# Fitting a minibinder to the helices of a kinase-like protein

A phenylalanine at the end of a helix gives this site its bulkiest greasy feature, with other nonpolar side chains and several charged ones nearby. The target is a kinase-like protein from Dethiobacter alkaliphilus, possibly a single domain of it.

Target sequence: MELRVCLFIGIPASGKSSWAQKLLRENPKKFSYLSSDEIRESVFGDVANMSHNALVFQIMKDRMITALENERSVILDATFVKASERQPFIQLAKELEAQVMAYYIKTDLGEALQRNENRKRRVPAEVIRQRLKDVEEPAPAEGFDRIVTIDSKVGIN

Starting binder, 90 residues: MRPEEIVEELLKRAEESGNGAKVYISAEELEEFIEEVKKYLSKENGVLVEDIKTEVARNLGFKIGDEVIFVIFILEDDRYLMEAYLLPAE

Here is the predicted structure of the unmutated complex.
Amino acid sequence: MELRVCLFIGIPASGKSSWAQKLLRENPKKFSYLSSDEIRESVFGDVANMSHNALVFQIMKDRMITALENERSVILDATFVKASERQPFIQLAKELEAQVMAYYIKTDLGEALQRNENRKRRVPAEVIRQRLKDVEEPAPAEGFDRIVTIDSKVGIN
Amino acid sequence: MRPEEIVEELLKRAEESGNGAKVYISAEELEEFIEEVKKYLSKENGVLVEDIKTEVARNLGFKIGDEVIFVIFILEDDRYLMEAYLLPAE
Repeated sequence: MELRVCLFIGIPASGKSSWAQKLLRENPKKFSYLSSDEIRESVFGDVANMSHNALVFQIMKDRMITALENERSVILDATFVKASERQPFIQLAKELEAQVMAYYIKTDLGEALQRNENRKRRVPAEVIRQRLKDVEEPAPAEGFDRIVTIDSKVGIN
Repeated sequence: MRPEEIVEELLKRAEESGNGAKVYISAEELEEFIEEVKKYLSKENGVLVEDIKTEVARNLGFKIGDEVIFVIFILEDDRYLMEAYLLPAE
């Protein structure tokens, strides 16, 4: 079976992590789940610590290599709203002969702000607004083998 | 291999390639490996600039010139995974 690298793309509070967890639950032994927020929490003790983004992404790339070398597909759960943030992972996945999947969670501002108010881990509304402004929708020209766009208004069961 | 030899090999690879090999160490050896990391990087003129301990990890950052080497110990089951990463200083 071919290995996959699945990039989950979405602003904070888009429901991105819930969709990534659904894929993991449906394929529990086929995927390694890599989350930038979990790395920040485990290594730095602070999910909001953005001063180490280069290290966080380097750790994610190293863990992705290990997973693929152990014949496990990979879920990458980070914001990934800019194409420049996605490119190193897409390139690496292609070099390692994995299929590259985008799961784009399309979310409007009002919905994200409302979800953010109802979460244990809230982010400042300013962060959500800025990341929405940063969004570059995934495109096949980036090297994705498949792009799945999910409207965040569709429920997750 | 002895802890000092394991640390030296890992950190030399990190300095040469920007990432190091991964190695599992026993929980009892954690403090010994931390001390060996400090010894090696002090000899290389590294200055400890970050020492973060969480429930599951220890992250040591050493500045050497315009670069920082991060040595991370992460608890996996009953062992620690030791890793090293070389990054530009911001």

Every structure and binding outcome here is computed, not measured. The binder meets the target mainly with its strands. Each design edits the incumbent, the best binder so far, and is compared with it.

## 1. Position 70

What happens with F to V at position 70?

Result: Predicted affinity is lower. The binder's F70 rests against target H52 and L55, whereas valine reaches only L55. The binder's Y85 also loses its hydrogen bond to target D62. The ring probably spans a surface too wide for valine.

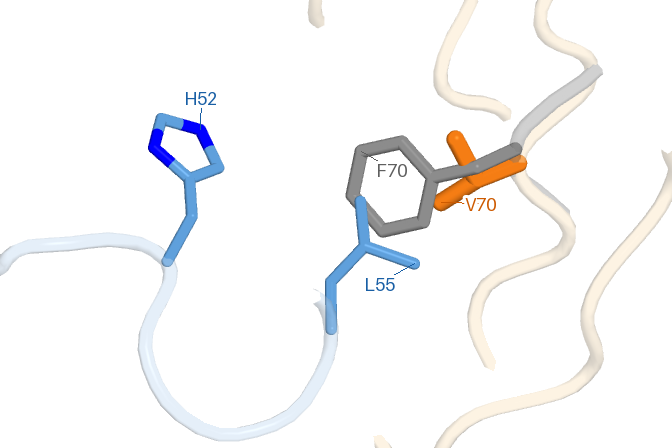
F to V at position 70 beside target H52 and L55, with the old side chain gray, the new one orange and target residues blue. These views use one predicted model apiece and draw its polar contacts as dashes; the text follows the consensus of the predictions, so the two can differ.

## 2. Position 57

How does A to H at position 57 fare?

Result: The edit is predicted to be very damaging. Alanine grazes target S42 and V43. Histidine presses on S42, while the binder's T54 loses both its packing there and its hydrogen bond to the S42 backbone. The ring seems to crowd out a useful neighbor.

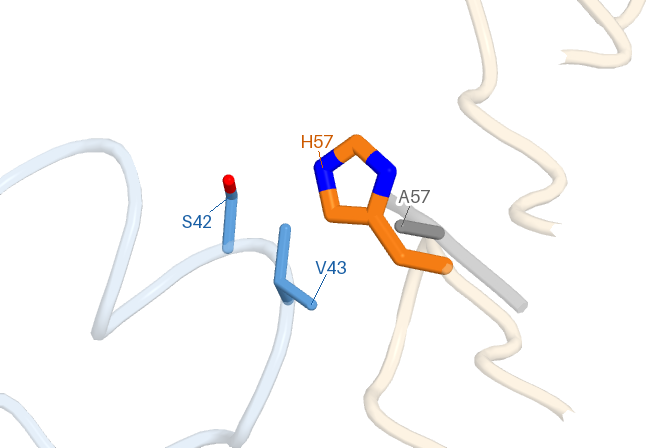
A to H at position 57, with target S42 and V43.

## 3. Positions 22, 59 and 85

What follows from K to H at position 22, N to A at position 59 and Y to F at position 85?

Result: This design is superior by the score and becomes the incumbent. The binder's K22 holds a positive charge near target R63. Histidine, usually neutral, avoids that repulsion, keeps the hydrogen bond to target T66 and adds one to D62.

The binder's F85 gives up tyrosine's hydrogen bond to target D62 but still covers L55, Q58, I59 and D62. Its A59 retains only faint contact with target V43. No edit can take the credit alone.

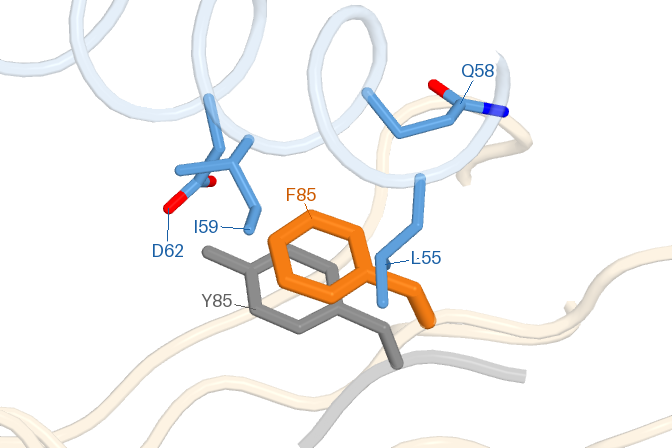
Y to F at position 85, with target L55, Q58, I59 and D62.

## 4. Positions 74 and 83

What about I to K at position 74 with E to D at position 83?

Result: The pair is predicted to be tolerated, with no clear gain, so the incumbent stays. Isoleucine only skims the target, while lysine forms a salt bridge with target E38 and a hydrogen bond to S42. Either acid at position 83 pairs with target R63 and lies near the like-charged D62. The cost of immobilizing a flexible lysine may offset its new bonds.

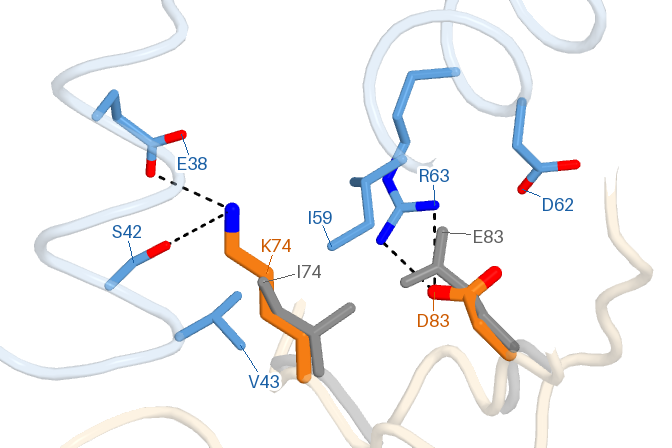
I to K at position 74 and E to D at position 83, with target E38, S42, V43, I59, D62 and R63.

## 5. Positions 52, 57 and 85

How does the binder respond to I to F at position 52, A to L at position 57 and F to Y at position 85?

Result: It is far less likely to bind, by the model. No reliable pose emerges, so the new contacts are unknown. All three side chains grow, and crowding around target S42, V43 and F44 is one possible cause.

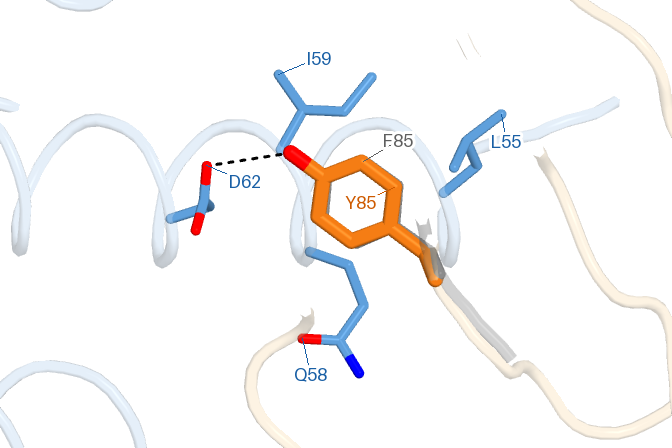
F to Y at position 85, with target L55, Q58, I59 and D62.

## 6. Positions 19, 59 and 85

What comes of N to S at position 19, A to N at position 59 and F to Y at position 85?

Result: The design is inferior by the score. The binder's N19 hydrogen-bonds to target K61 and lies against I65, but the shorter serine just brushes Q58 and I65. The restored N59 meets target V43 again, and Y85 packs like phenylalanine without regaining its bond to D62. Lost loop contacts or an unpaired hydroxyl could each contribute.

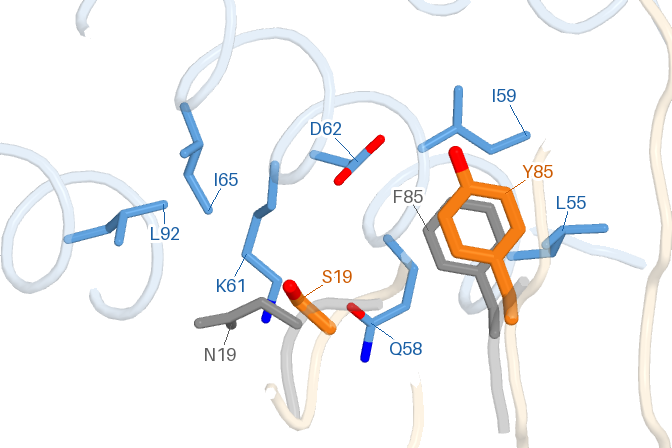
N to S at position 19 and F to Y at position 85, with target L55, Q58, I59, K61, D62, I65 and L92.

## 7. Positions 21 and 52

Where do A to E at position 21 and I to M at position 52 lead?

Result: Predicted affinity is lower. Methionine sits on target F44, as isoleucine does. Alanine lies just beside target D62, and glutamate finds no stable partner, perhaps because the acids repel. The binder also loses H22's bond to target D62 and E50's packing on target H52.

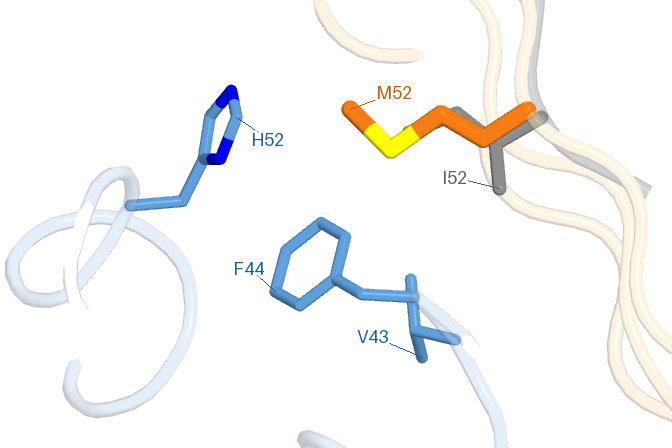
I to M at position 52, with target V43, F44 and H52.

## 8. Positions 52 and 85

What is the effect of I to F at position 52 with F to T at position 85?

Result: Together they are predicted to be severely damaging. The binder's F52 extends beyond target F44 to V43 and H52, while its E50 loses hold of H52. Threonine hydrogen-bonds to target D62 but abandons the ring's broad packing, and the binder's H22 loses its own bond to D62. Scattered new contacts apparently cannot replace these.

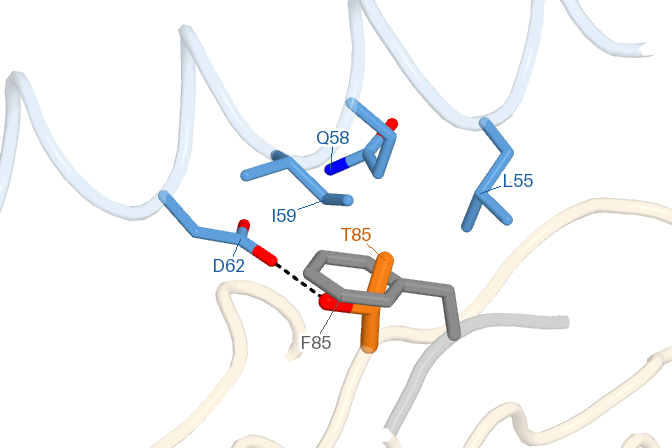
F to T at position 85, with target L55, Q58, I59 and D62.

## 9. Positions 70, 83 and 87

What happens with F to Q at position 70, E to K at position 83 and L to E at position 87?

Result: The design is far inferior by the score, and the model cannot place it with confidence. In the incumbent, F70 and L87 cover target L55, and E83 pairs with target R63. Polar groups over a greasy patch and a positive charge facing arginine are both plausible causes.

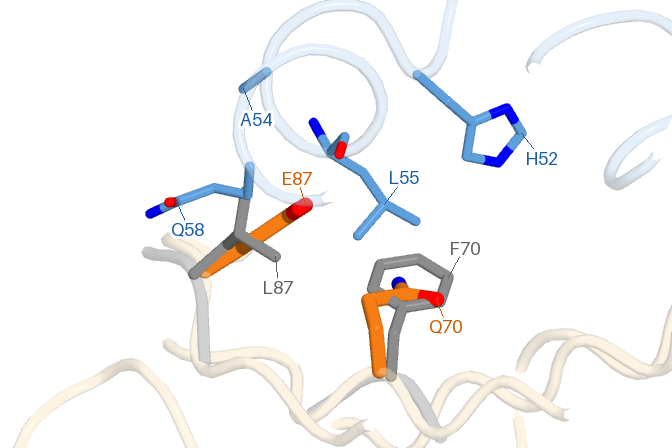
F to Q at position 70 and L to E at position 87, laid onto the incumbent's pose, with target H52, A54, L55 and Q58.

## 10. Position 20

How does G to P at position 20 fare?

Result: The edit is predicted to be tolerated, scoring about level, and is not kept. This loop glycine hardly reaches target D62. Proline's ring settles against it, but the added contact brings no clear benefit here.

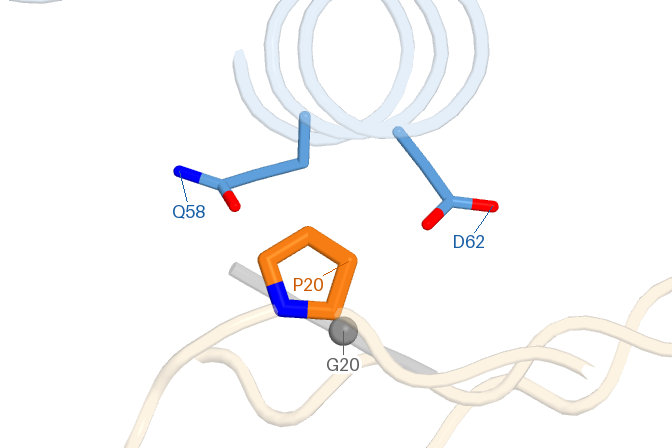
G to P at position 20, with target Q58 and D62.

## 11. Positions 20 and 72

What about G to K at position 20 with I to M at position 72?

Result: This binder is much less likely to bind, by the model. Lysine makes no lasting contact, although target D62 is near. The binder's branched I72 touches target V43, L55 and I59, while methionine keeps only I59. The bond from binder H22 to target D62 also disappears. Poorer filling of the nonpolar center is a likely contributor.

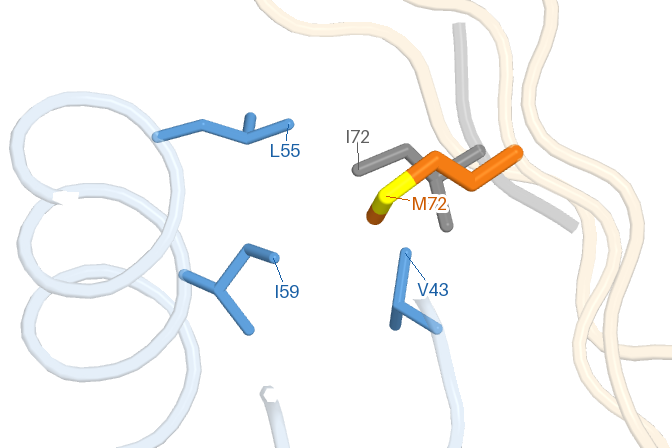
I to M at position 72, with target V43, L55 and I59.

## 12. Positions 67 and 74

What follows from E to N at position 67 and I to T at position 74?

Result: The pair is predicted to be advantageous, and both edits enter the incumbent. Threonine turns isoleucine's glancing contact with target R63 into a hydrogen bond. Neither residue at position 67 engages the target steadily. The hydroxyl is the more visible explanation, though removing a charge may also matter.

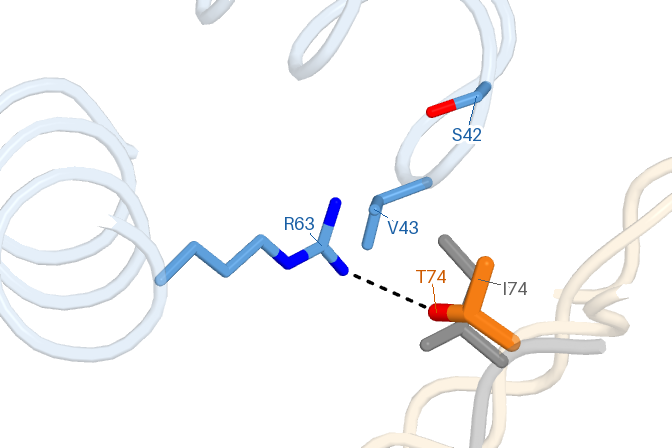
I to T at position 74, with target S42, V43 and R63.

## 13. Position 57

What does A to T at position 57 do?

Result: Predicted affinity is lower. Where alanine makes light contact, threonine packs against target V43 and hydrogen-bonds to the S42 backbone. These gains do not explain the decline, but the results with histidine and leucine also suggest limited room.

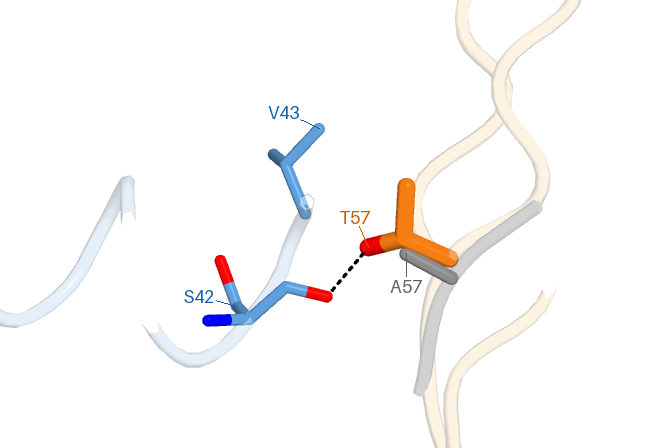
A to T at position 57, with target S42 and V43.

## 14. Position 20

How does G to P at position 20 fare in the present incumbent?

Result: It is superior by the score and is carried forward. Proline again adds packing on target D62. This time the binder's H22 moves a hydrogen bond from target T66 to E69, its T74 packs against R63 and its L81 against T66, while its N19 leaves I65. Proline may stiffen the loop in a way that pays only alongside N67 and T74, though variation between predictions could contribute.

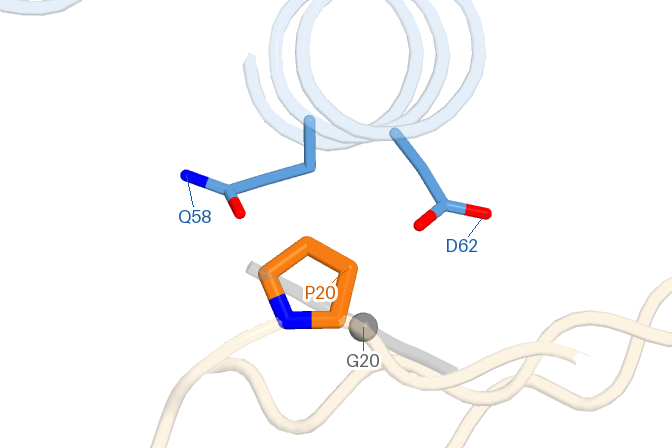
G to P at position 20, with target Q58 and D62.

## 15. Position 56

What comes of V to S at position 56?

Result: The edit is predicted to be tolerated, with little change, and the incumbent stands. Valine leans on target S42, which serine scarcely reaches, so this loop contact seems to matter little.

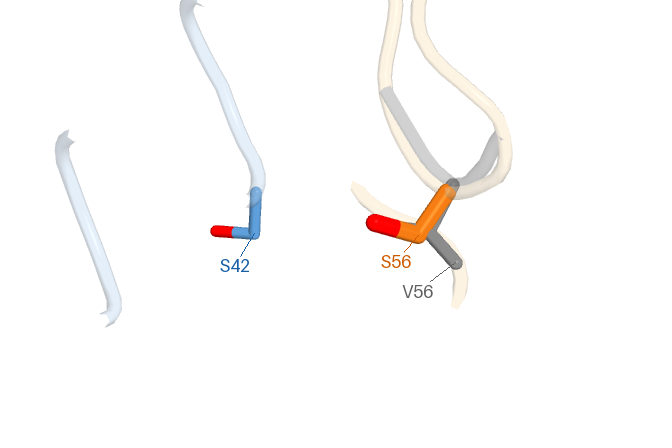
V to S at position 56, with target S42.

## What this target wants

The best design is the one from step 14, far superior to the start by the score and with a confidently predicted interface. It carries P20, H22, A59, N67, T74 and F85.

Final binder: MRPEEIVEELLKRAEESGNPAHVYISAEELEEFIEEVKKYLSKENGVLVEDIKTEVARALGFKIGDNVIFVIFTLEDDRYLMEAFLLPAE

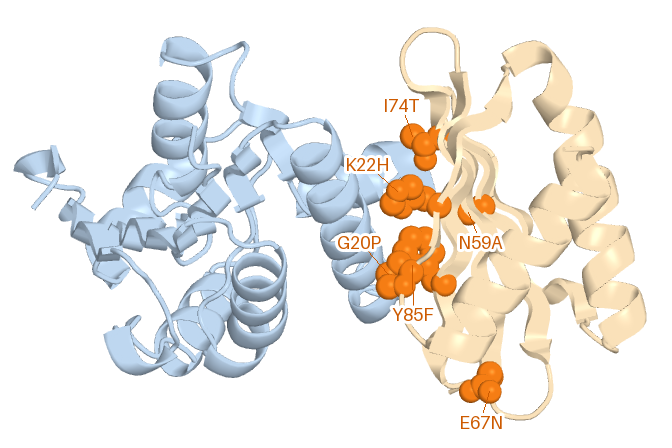
The final complex, with the target pale blue, the binder pale orange and side chains that differ from the start as orange spheres.

The predictions favor a nonpolar center over target V43, F44, L55 and I59, supplied by the binder's I52, F70, I72, F85 and L87. The best design has aromatic rings at positions 70 and 85 and branched side chains at 52 and 72, though among these only position 70 is tested alone.

Around that center, they favor compact polar partners on the binder: H22 for target D62 and E69, T74 and an acid at position 83 for target R63, E50 for target H52, and T54 for the target's S42 backbone. Proline suits position 20 in the final context, and position 56 accepts valine or serine.

The predictions argue against anything larger than alanine at position 57 and against shrinking the ring at position 70. Less directly, they discourage polar replacements over target L55 and positive charge facing target R63. An extra contact is no guarantee of higher predicted affinity, especially when it displaces an existing one.